Biochemist: The target is a RidA family protein from Parvibaculaceae, with this sequence: MAREKDCRHFFGDTEKAIGFSQVVKAGNVLYVSGVLAVDENLQVVGEGDMTAQVAQVYANLGRILSANGASFQDVVKETVFATDLAALAGALAPRKAAFDADGAYVPASTMVQITGLFLPGAMIEVEMIAHLEG

The binder is a nanobody, numbered sequentially rather than by an antibody scheme, and starts as: EVQLVESGGGLVQPGGSLRLSCTTSTSLSNLALLGWYRQAPGKQRELVASIFGRSLEVYADSMKGRFTISRDNARNTVFLEMNNLTTEDTAVYYCNAGKLTDSWTSVQYWGQGTQVTVSS

Predicted complex (target, then binder):
């Protein structure tokens, strides 16, 4: 089987120089790099407010999935990294709402506590794997 | 529409230094990406340095240690400090900025460029 992958970026050269792709498509599978609670200017929003950050991250994931021909229905796996897991546990309503809006059952899920995230003020990061229908 | 105006280019001797400036028509906080590219005669435009998001500084491997990108939010200005210049750094240097649309596709903006010439 050929090991061809379609590496996708927002801006291109800068992400390549950092050393990551925003999304990689390999066959019918999308690998979505971790998404932070940022606006369209890549500025962290909802600082100190885990519920607001969960809402922003899942809204961002929805946009990224849609831009790549997918929806939450296609998501089979997520990994959630949070700086405060107790705060995350009380802030999951926006996550459920995002899956519900697409009529999607929730994916296989990992949620773990970490010391910190790449951007100051970010409290949650989510990566996803989606399977496209062939 | 975002406008970018470069300044600070010129003639410099090998081993010398220059500081390029780029003034933007919008607050730097309204941009996801700020950067510098260069294009030497007969070559493709290449990334020199970039600021990704608010604070992540990114350099092309060949520029690391000699060039420094920085920003002054109060003046809506991005800088490129270039040290230990060689004749191979002769190029037109372009300011670059980017942001995401509401649907999270990208838009990028370019200045007209400023010439840097390194010769004895």
């Amino acid at each position: 089987m050929a090991r061809e992958k379609d590496c996708r970026h927002f801006f291109g050269d800068t992400e390549k120089a950092i050393g990551f792709s925003q999304v990689v498509k390999a066959g019918n599978v999308l690998y979505v790099s971790g998404v932070l609670a940022v606006d369209e200017n890549l500025q962290v929003v909802g600082e100190g407010d885990m519920t607001a950050q969960v809402a922003q991250v899942y809204a961002n994931l929805g946009r990224i999935l849609s831009a790549n021909g997918a929806s939450f229905q296609d998501v089979v796996k997520e990994t959630v990294f949070a700086t405060d897991l107790a705060a995350l546990a009380g802030a999951l309503a926006p996550r459920k709402a995002a899956f519900d809006a697409d009529g999607a059952y929730v994916p296989a899920s990992t949620m773990v506590q970490i010391t910190g995230l790449f951007l100051p003020g970010a409290m949650i990061e989510v990566e996803m794997i989606a399977h496209l229908e062939g | 529409e975002v406008q970018l105006v470069e300044s600070g280019g010129g003639l410099v001797q090998p081993g010398g230094s220059l500081r390029l400036s780029c003034t933007t028509s919008t607050s730097l906080s309204n941009l996801a990406l700020l950067g510098w590219y260069r294009q030497a005669p007969g070559k493709q435009r290449e990334l020199v340095a970039s600021i990704f998001g608010r604070s992540l500084e990114v350099y092309a491997d060949s520029m690391k240690g000699r060039f420094t990108i920085s920003r002054d939010n109060a003046r809506n200005t991005v800088f490129l400090e270039m040290n230990n210049l060689t004749t191979e750094d002769t190029a037109v240097y372009y300011c670059n900025a980017g942001k995401l649309t509401d649907s999270w596709t990208s838009v990028q903006y370019w200045g007209q460029g400023t010439q840097v010439t390194v010769s004895s």

Where does it sit?

Structural biologist: On target helices bearing Asp13, Thr14, Ile18 and Arg63, and loops around Phe10, Phe11, Leu42 and Phe118. Every structure and binding effect here is computed, not measured.

Biochemist: The first step puts alanine in place of Gly53, arginine in place of Lys99 and phenylalanine in place of Trp104. Gly53 and Lys99 only graze the target, while Trp104 rests against its Phe10, Asn60, Arg63 and Ile64. What is the expected effect?

Structural biologist: Binding is expected to improve, making this the incumbent, the design we build on. Ala53 meets target Leu42, Arg99 stays peripheral, and Phe104 keeps tryptophan's partners while adding target Glu40. Closer packing may explain it, though no single change can be credited.

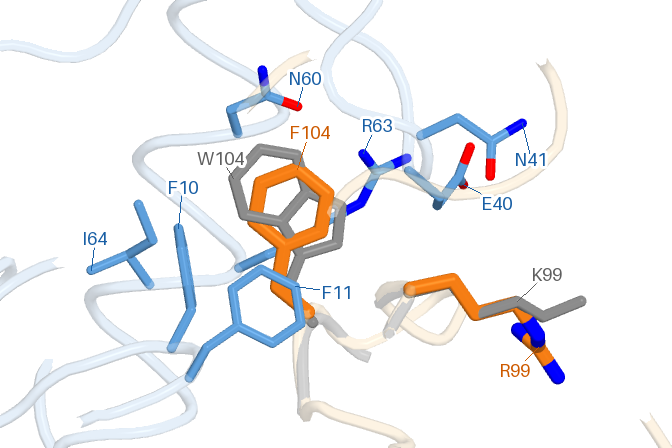
Phenylalanine in place of Trp104 and arginine in place of Lys99 near target Phe10, Glu40 and Arg63, with old side chains gray, new ones orange and target residues blue. These views use one predicted model apiece and draw its polar contacts as dashes; only those that persist from model to model count as bonds in the text.

Biochemist: Binder Leu31 brushes target Asn41. Does threonine in its place hurt?

Structural biologist: No, predicted binding is essentially unchanged, and the incumbent stays. Threonine's contact is just as faint, so probably little is at stake.

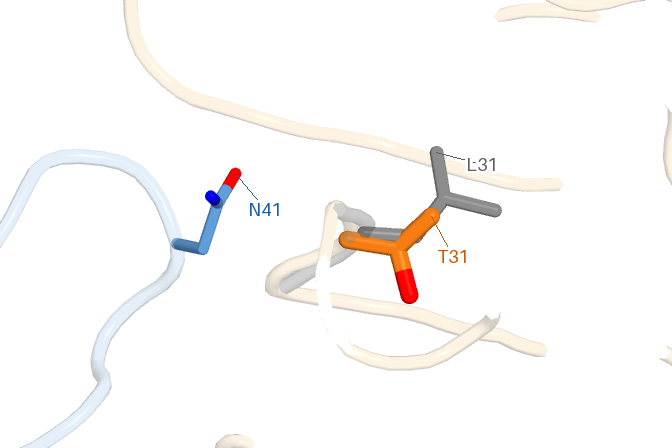
Threonine in place of Leu31, beside target Asn41.

Biochemist: Take phenylalanine in place of that Leu31, with tryptophan in place of Phe104, which lies against target Phe10 and Glu40. Harmful or helpful?

Structural biologist: Roughly neutral in the prediction, so neither is kept. Phe31 hardly reaches the target, and Trp104 trades target Glu40 for Val38. Either aromatic ring seems to fit at 104.

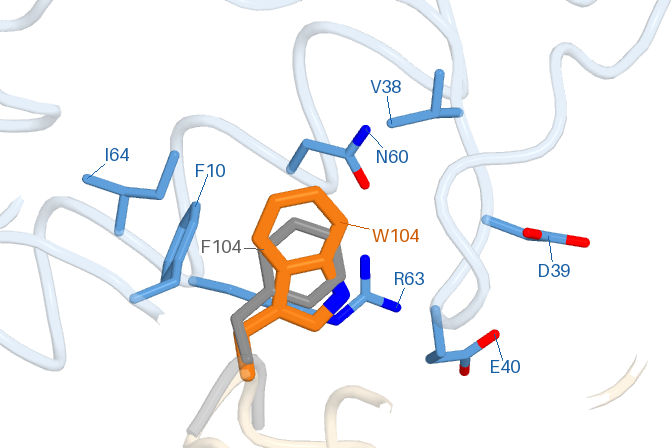
Tryptophan in place of Phe104, near target Phe10, Val38 and Arg63.

Biochemist: Next come glutamate in place of Leu56, isoleucine in place of Leu100 and tyrosine in place of Asp102. On the target, Leu56 touches Ile18 and Phe118, Leu100 covers Phe10 and Phe11 and pairs backbones with Glu40, and Asp102's backbone hydrogen-bonds to Arg63. What happens to binding?

Structural biologist: It is predicted to weaken sharply, and the incumbent stands. The binder cannot be placed reliably, so new contacts are unknown. Charge on a hydrophobic patch could be costly, but any of the three may contribute.

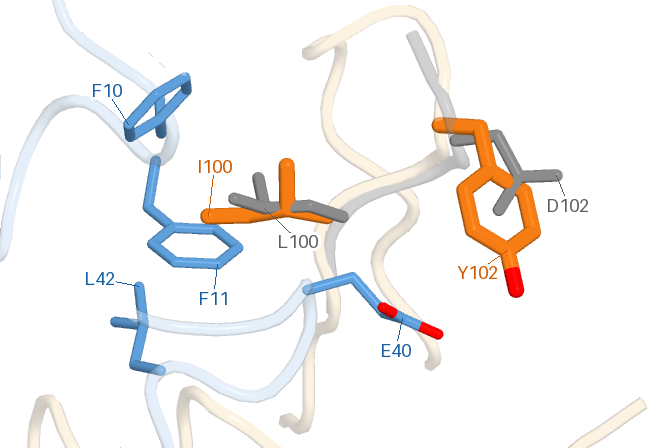
Isoleucine in place of Leu100 and tyrosine in place of Asp102, with target Phe10, Phe11 and Glu40.

Biochemist: Suppose I order just isoleucine in place of Leu56, on that same patch. Better or worse?

Structural biologist: About the same computed binding, so leucine stays. Ile56 keeps target Phe118 but loses Ile18, suggesting some latitude in hydrophobic shape.

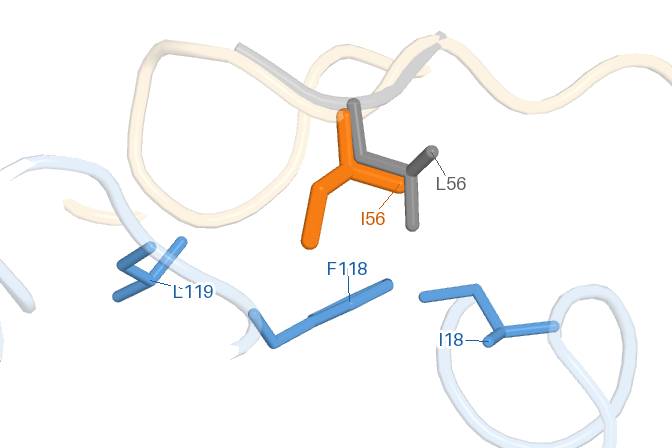
Isoleucine in place of Leu56, near target Ile18 and Phe118.

Biochemist: Does affinity improve with histidine in place of Arg99, arginine in place of Thr101 and leucine in place of Phe104? Arg99 and Thr101 skim target Glu40, whereas Phe104 presses against it.

Structural biologist: No, predicted affinity is steady, and none is kept. His99 and Arg101 remain marginal. Leu104 loses target Glu40 and Asn60 but holds Phe10, Arg63 and Ile64, which may suffice.

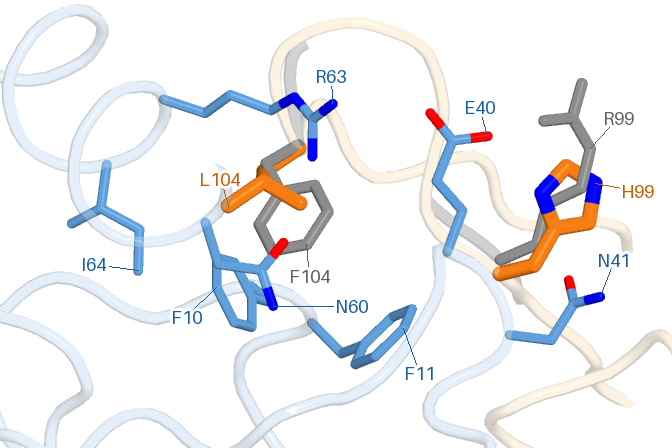
Leucine in place of Phe104 and histidine in place of Arg99, near target Phe10, Asn41 and Ile64.

Biochemist: Now asparagine in place of Arg54, methionine in place of Gly98 and valine in place of Asp102. The originals respectively lean on target Gln43, graze Phe11 and hydrogen-bond to Arg63. What should I expect?

Structural biologist: Diminished binding is expected, so the incumbent remains. Asn54 meets target Leu119 and Met98 meets Phe11, but Val102 loses the Arg63 bond. Binder Tyr37 also loses its hydrogen bond to target Asp13. The new packing apparently fails to repay such losses.

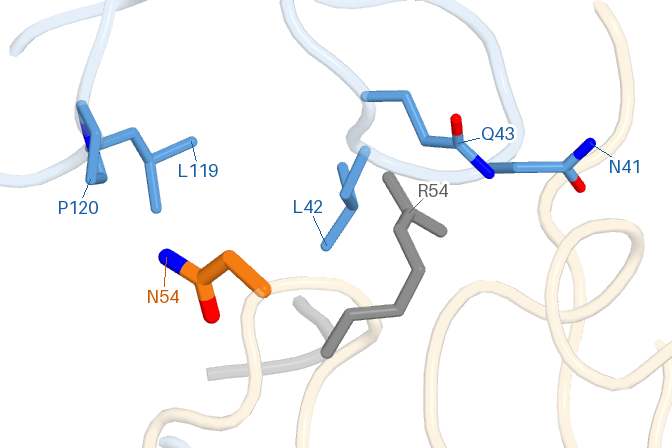
Asparagine in place of Arg54, near target Gln43 and Leu119.

Biochemist: Binder Ala32 nestles against target Phe11, Asn41 and Leu42. Does aspartate in its place hurt, together with leucine in place of Phe104 beside target Phe10?

Structural biologist: Yes, predicted binding suffers badly, and both are dropped. No dependable arrangement emerges. Since Leu104 is tolerated in the earlier combination, I suspect the cost of burying aspartate's charge beside hydrophobic residues.

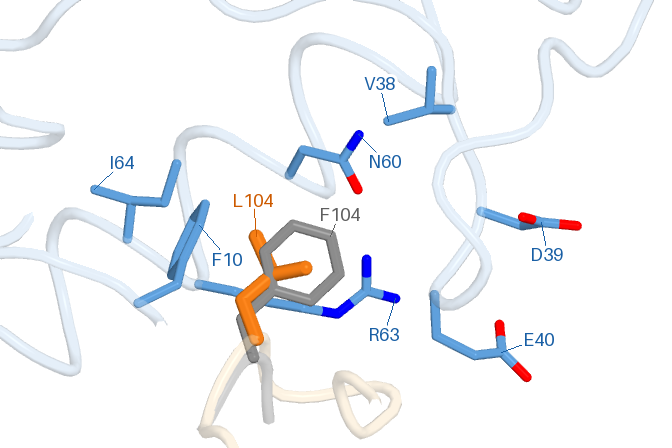
Leucine in place of Phe104, with target Phe10, Arg63 and Ile64.

Biochemist: Consider aspartate in place of Asn30, valine in place of Ala53 and isoleucine in place of Thr101. Ala53 sits on target Leu42, while the others brush target Asn41 and Glu40. Helpful or harmful?

Structural biologist: Harmful, as modelled, so none carries forward. Val53 adds target Leu119, Asp30 stays marginal and Ile101 has no stable partner. Despite gains elsewhere, binder Asp102 loses its bond to target Arg63, which may matter, though the contacts give no clear explanation.

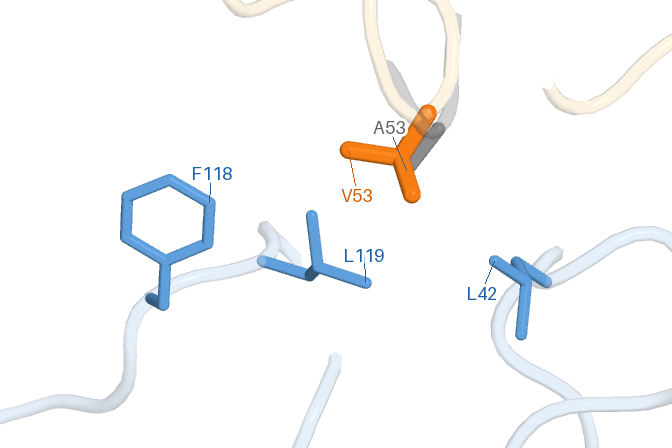
Valine in place of Ala53, near target Leu42 and Leu119.

Biochemist: What does isoleucine in place of Gly98 do alone, where glycine scarcely reaches target Phe11?

Structural biologist: It weakens predicted binding, so glycine stays. Ile98 packs against Phe11, but binder Leu100 loses its backbone bond to target Glu40, and binder Ser50 and Phe52 lose some packing. Bulk here probably shifts the interface, consistent with the methionine variant.

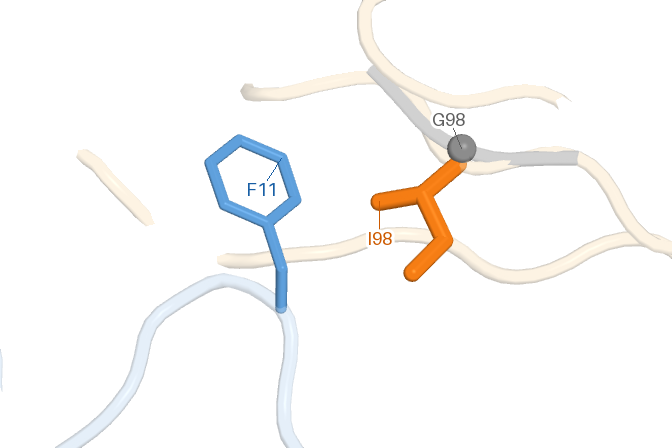
Isoleucine in place of Gly98, beside target Phe11.

Biochemist: Would serine in place of Phe52 with tyrosine in place of Phe104 bind better or worse? Phe52 spans target Phe11, Thr14, Glu15, Ile18 and Leu42, and Phe104 lies by target Phe10 and Ile64.

Structural biologist: Far worse, by prediction, and the incumbent holds. There is no trustworthy structure to inspect. Removing Phe52's broad nonpolar surface is a plausible cause, though tyrosine's hydroxyl cannot be excluded.

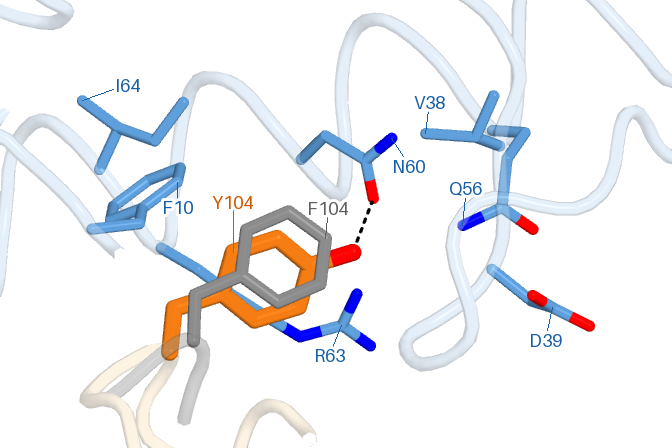
Tyrosine in place of Phe104, with target Phe10, Asn60 and Ile64.

Biochemist: Binder Ser106 hydrogen-bonds to the backbone of target Phe10 and touches Phe11. Does glycine in its place improve affinity?

Structural biologist: Yes, predicted affinity improves, giving a new incumbent. Gly106 hardly contacts either residue, but binder Phe104 gains target Asp39. Glycine's flexibility may let the loop settle, outweighing the lost bond.

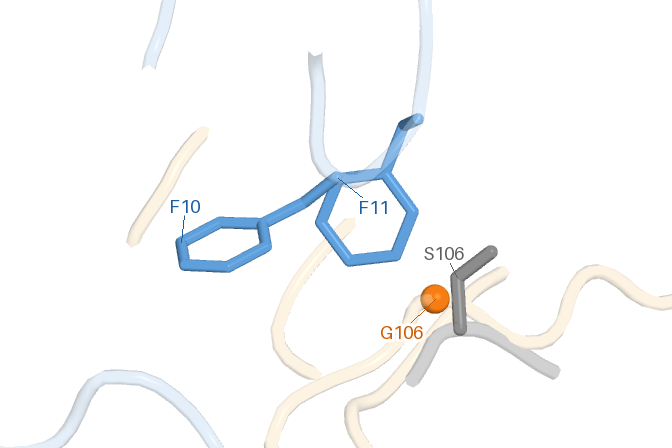
Glycine in place of Ser106, beside target Phe10 and Phe11.

Biochemist: What is expected from isoleucine in place of Ser55 and glutamate in place of Gln108? Ser55 skims target Leu119 and Pro120, while Gln108 rests on target Phe11 and hydrogen-bonds to its backbone.

Structural biologist: Enhanced binding is expected, and both join the incumbent. Ile55 packs against Pro120, and Glu108 stays on Phe11 without the bond. The added hydrophobic contact may outweigh that loss and some reduced packing by binder Phe52, but neither change is tested alone.

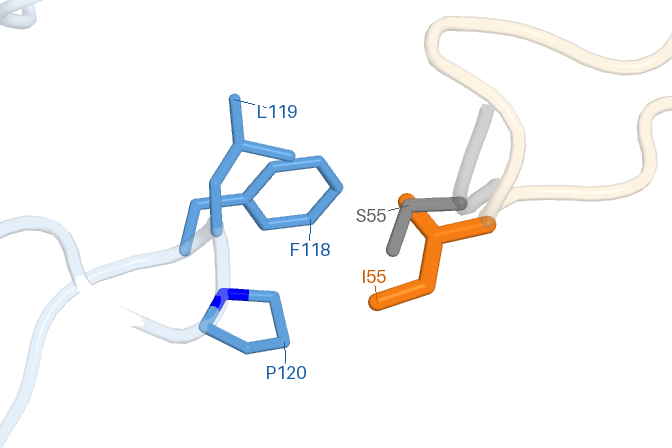
Isoleucine in place of Ser55, near target Leu119 and Pro120.

Biochemist: Binder Leu33 contacts target Phe11 and Thr14. Does valine in its place hurt?

Structural biologist: No, modelled binding is much the same, and leucine is retained. Val33 loses Thr14, while binder Phe52 gains target Phe118, perhaps compensating.

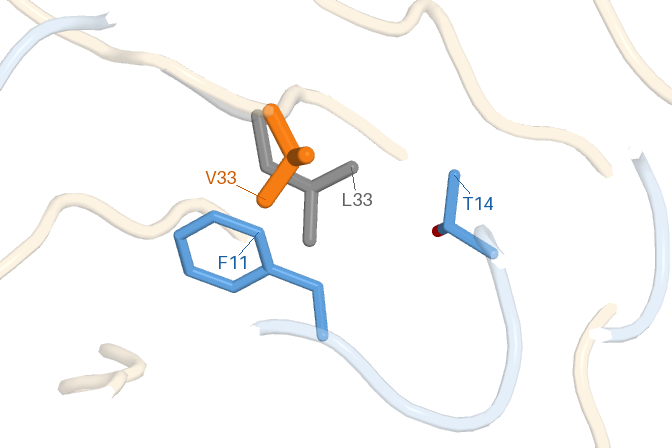
Valine in place of Leu33, beside target Phe11 and Thr14.

Biochemist: Binder Ala32 still adjoins target Phe11, Asn41 and Leu42, and binder Arg99 now hydrogen-bonds to that Asn41. Is tyrosine in place of Ala32 with asparagine in place of Arg99 harmful or helpful?

Structural biologist: Very harmful to predicted binding, so neither is kept. Both retain those contacts, but binder Phe52, Ile55 and Phe104 lose target Leu42, Pro120 and Asp39 respectively. The bulky tyrosine may wedge the surfaces apart.

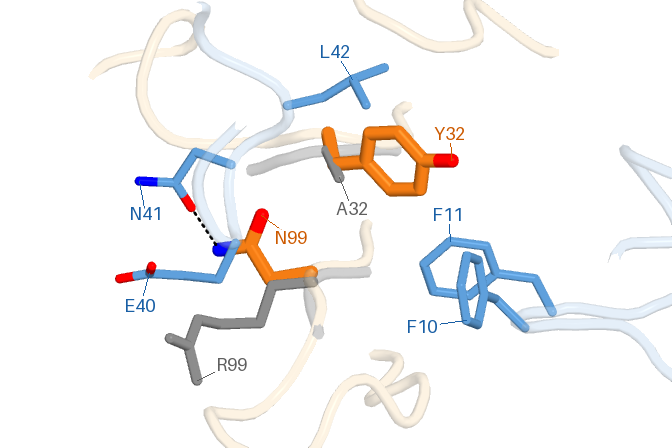
Tyrosine in place of Ala32 and asparagine in place of Arg99, near target Phe11, Asn41 and Leu42.

Biochemist: Which design is best overall?

Structural biologist: The one carrying Ala53, Ile55, Arg99, Phe104, Gly106 and Glu108. It is predicted to bind far better than the start, with a confidently modelled interface: EVQLVESGGGLVQPGGSLRLSCTTSTSLSNLALLGWYRQAPGKQRELVASIFARILEVYADSMKGRFTISRDNARNTVFLEMNNLTTEDTAVYYCNAGRLTDSFTGVEYWGQGTQVTVSS

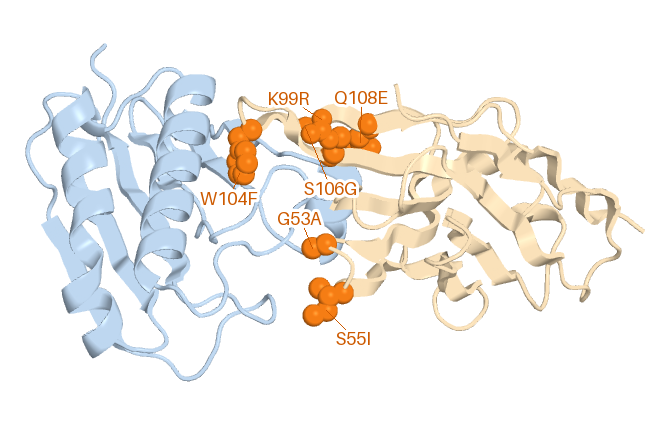
The final complex, with the target pale blue, the binder pale orange and changed side chains as orange spheres.

Biochemist: So what does this target want from a binder?

Structural biologist: The predictions favor hydrophobic coverage: binder Phe52 on target Ile18 and Leu42, Leu100 on target Phe10 and Phe11, and an aromatic residue or leucine at 104 against target Phe10 and Ile64. Aliphatic side chains at binder 55 and 56 suit target Pro120 and Phe118. The best design also keeps hydrogen bonds from its Tyr37 and Ser50 to target Asp13 and Thr14, and from its backbone at 100 and 102 to target Glu40 and Arg63.

Small binder residues are favored too: glycine at 98 and 106, and probably alanine at 32 and 53. The predictions argue against bulk at 98 and, less certainly because those changes come in groups, against charge or bulk at 32, charge at 56 and losing the ring at 52.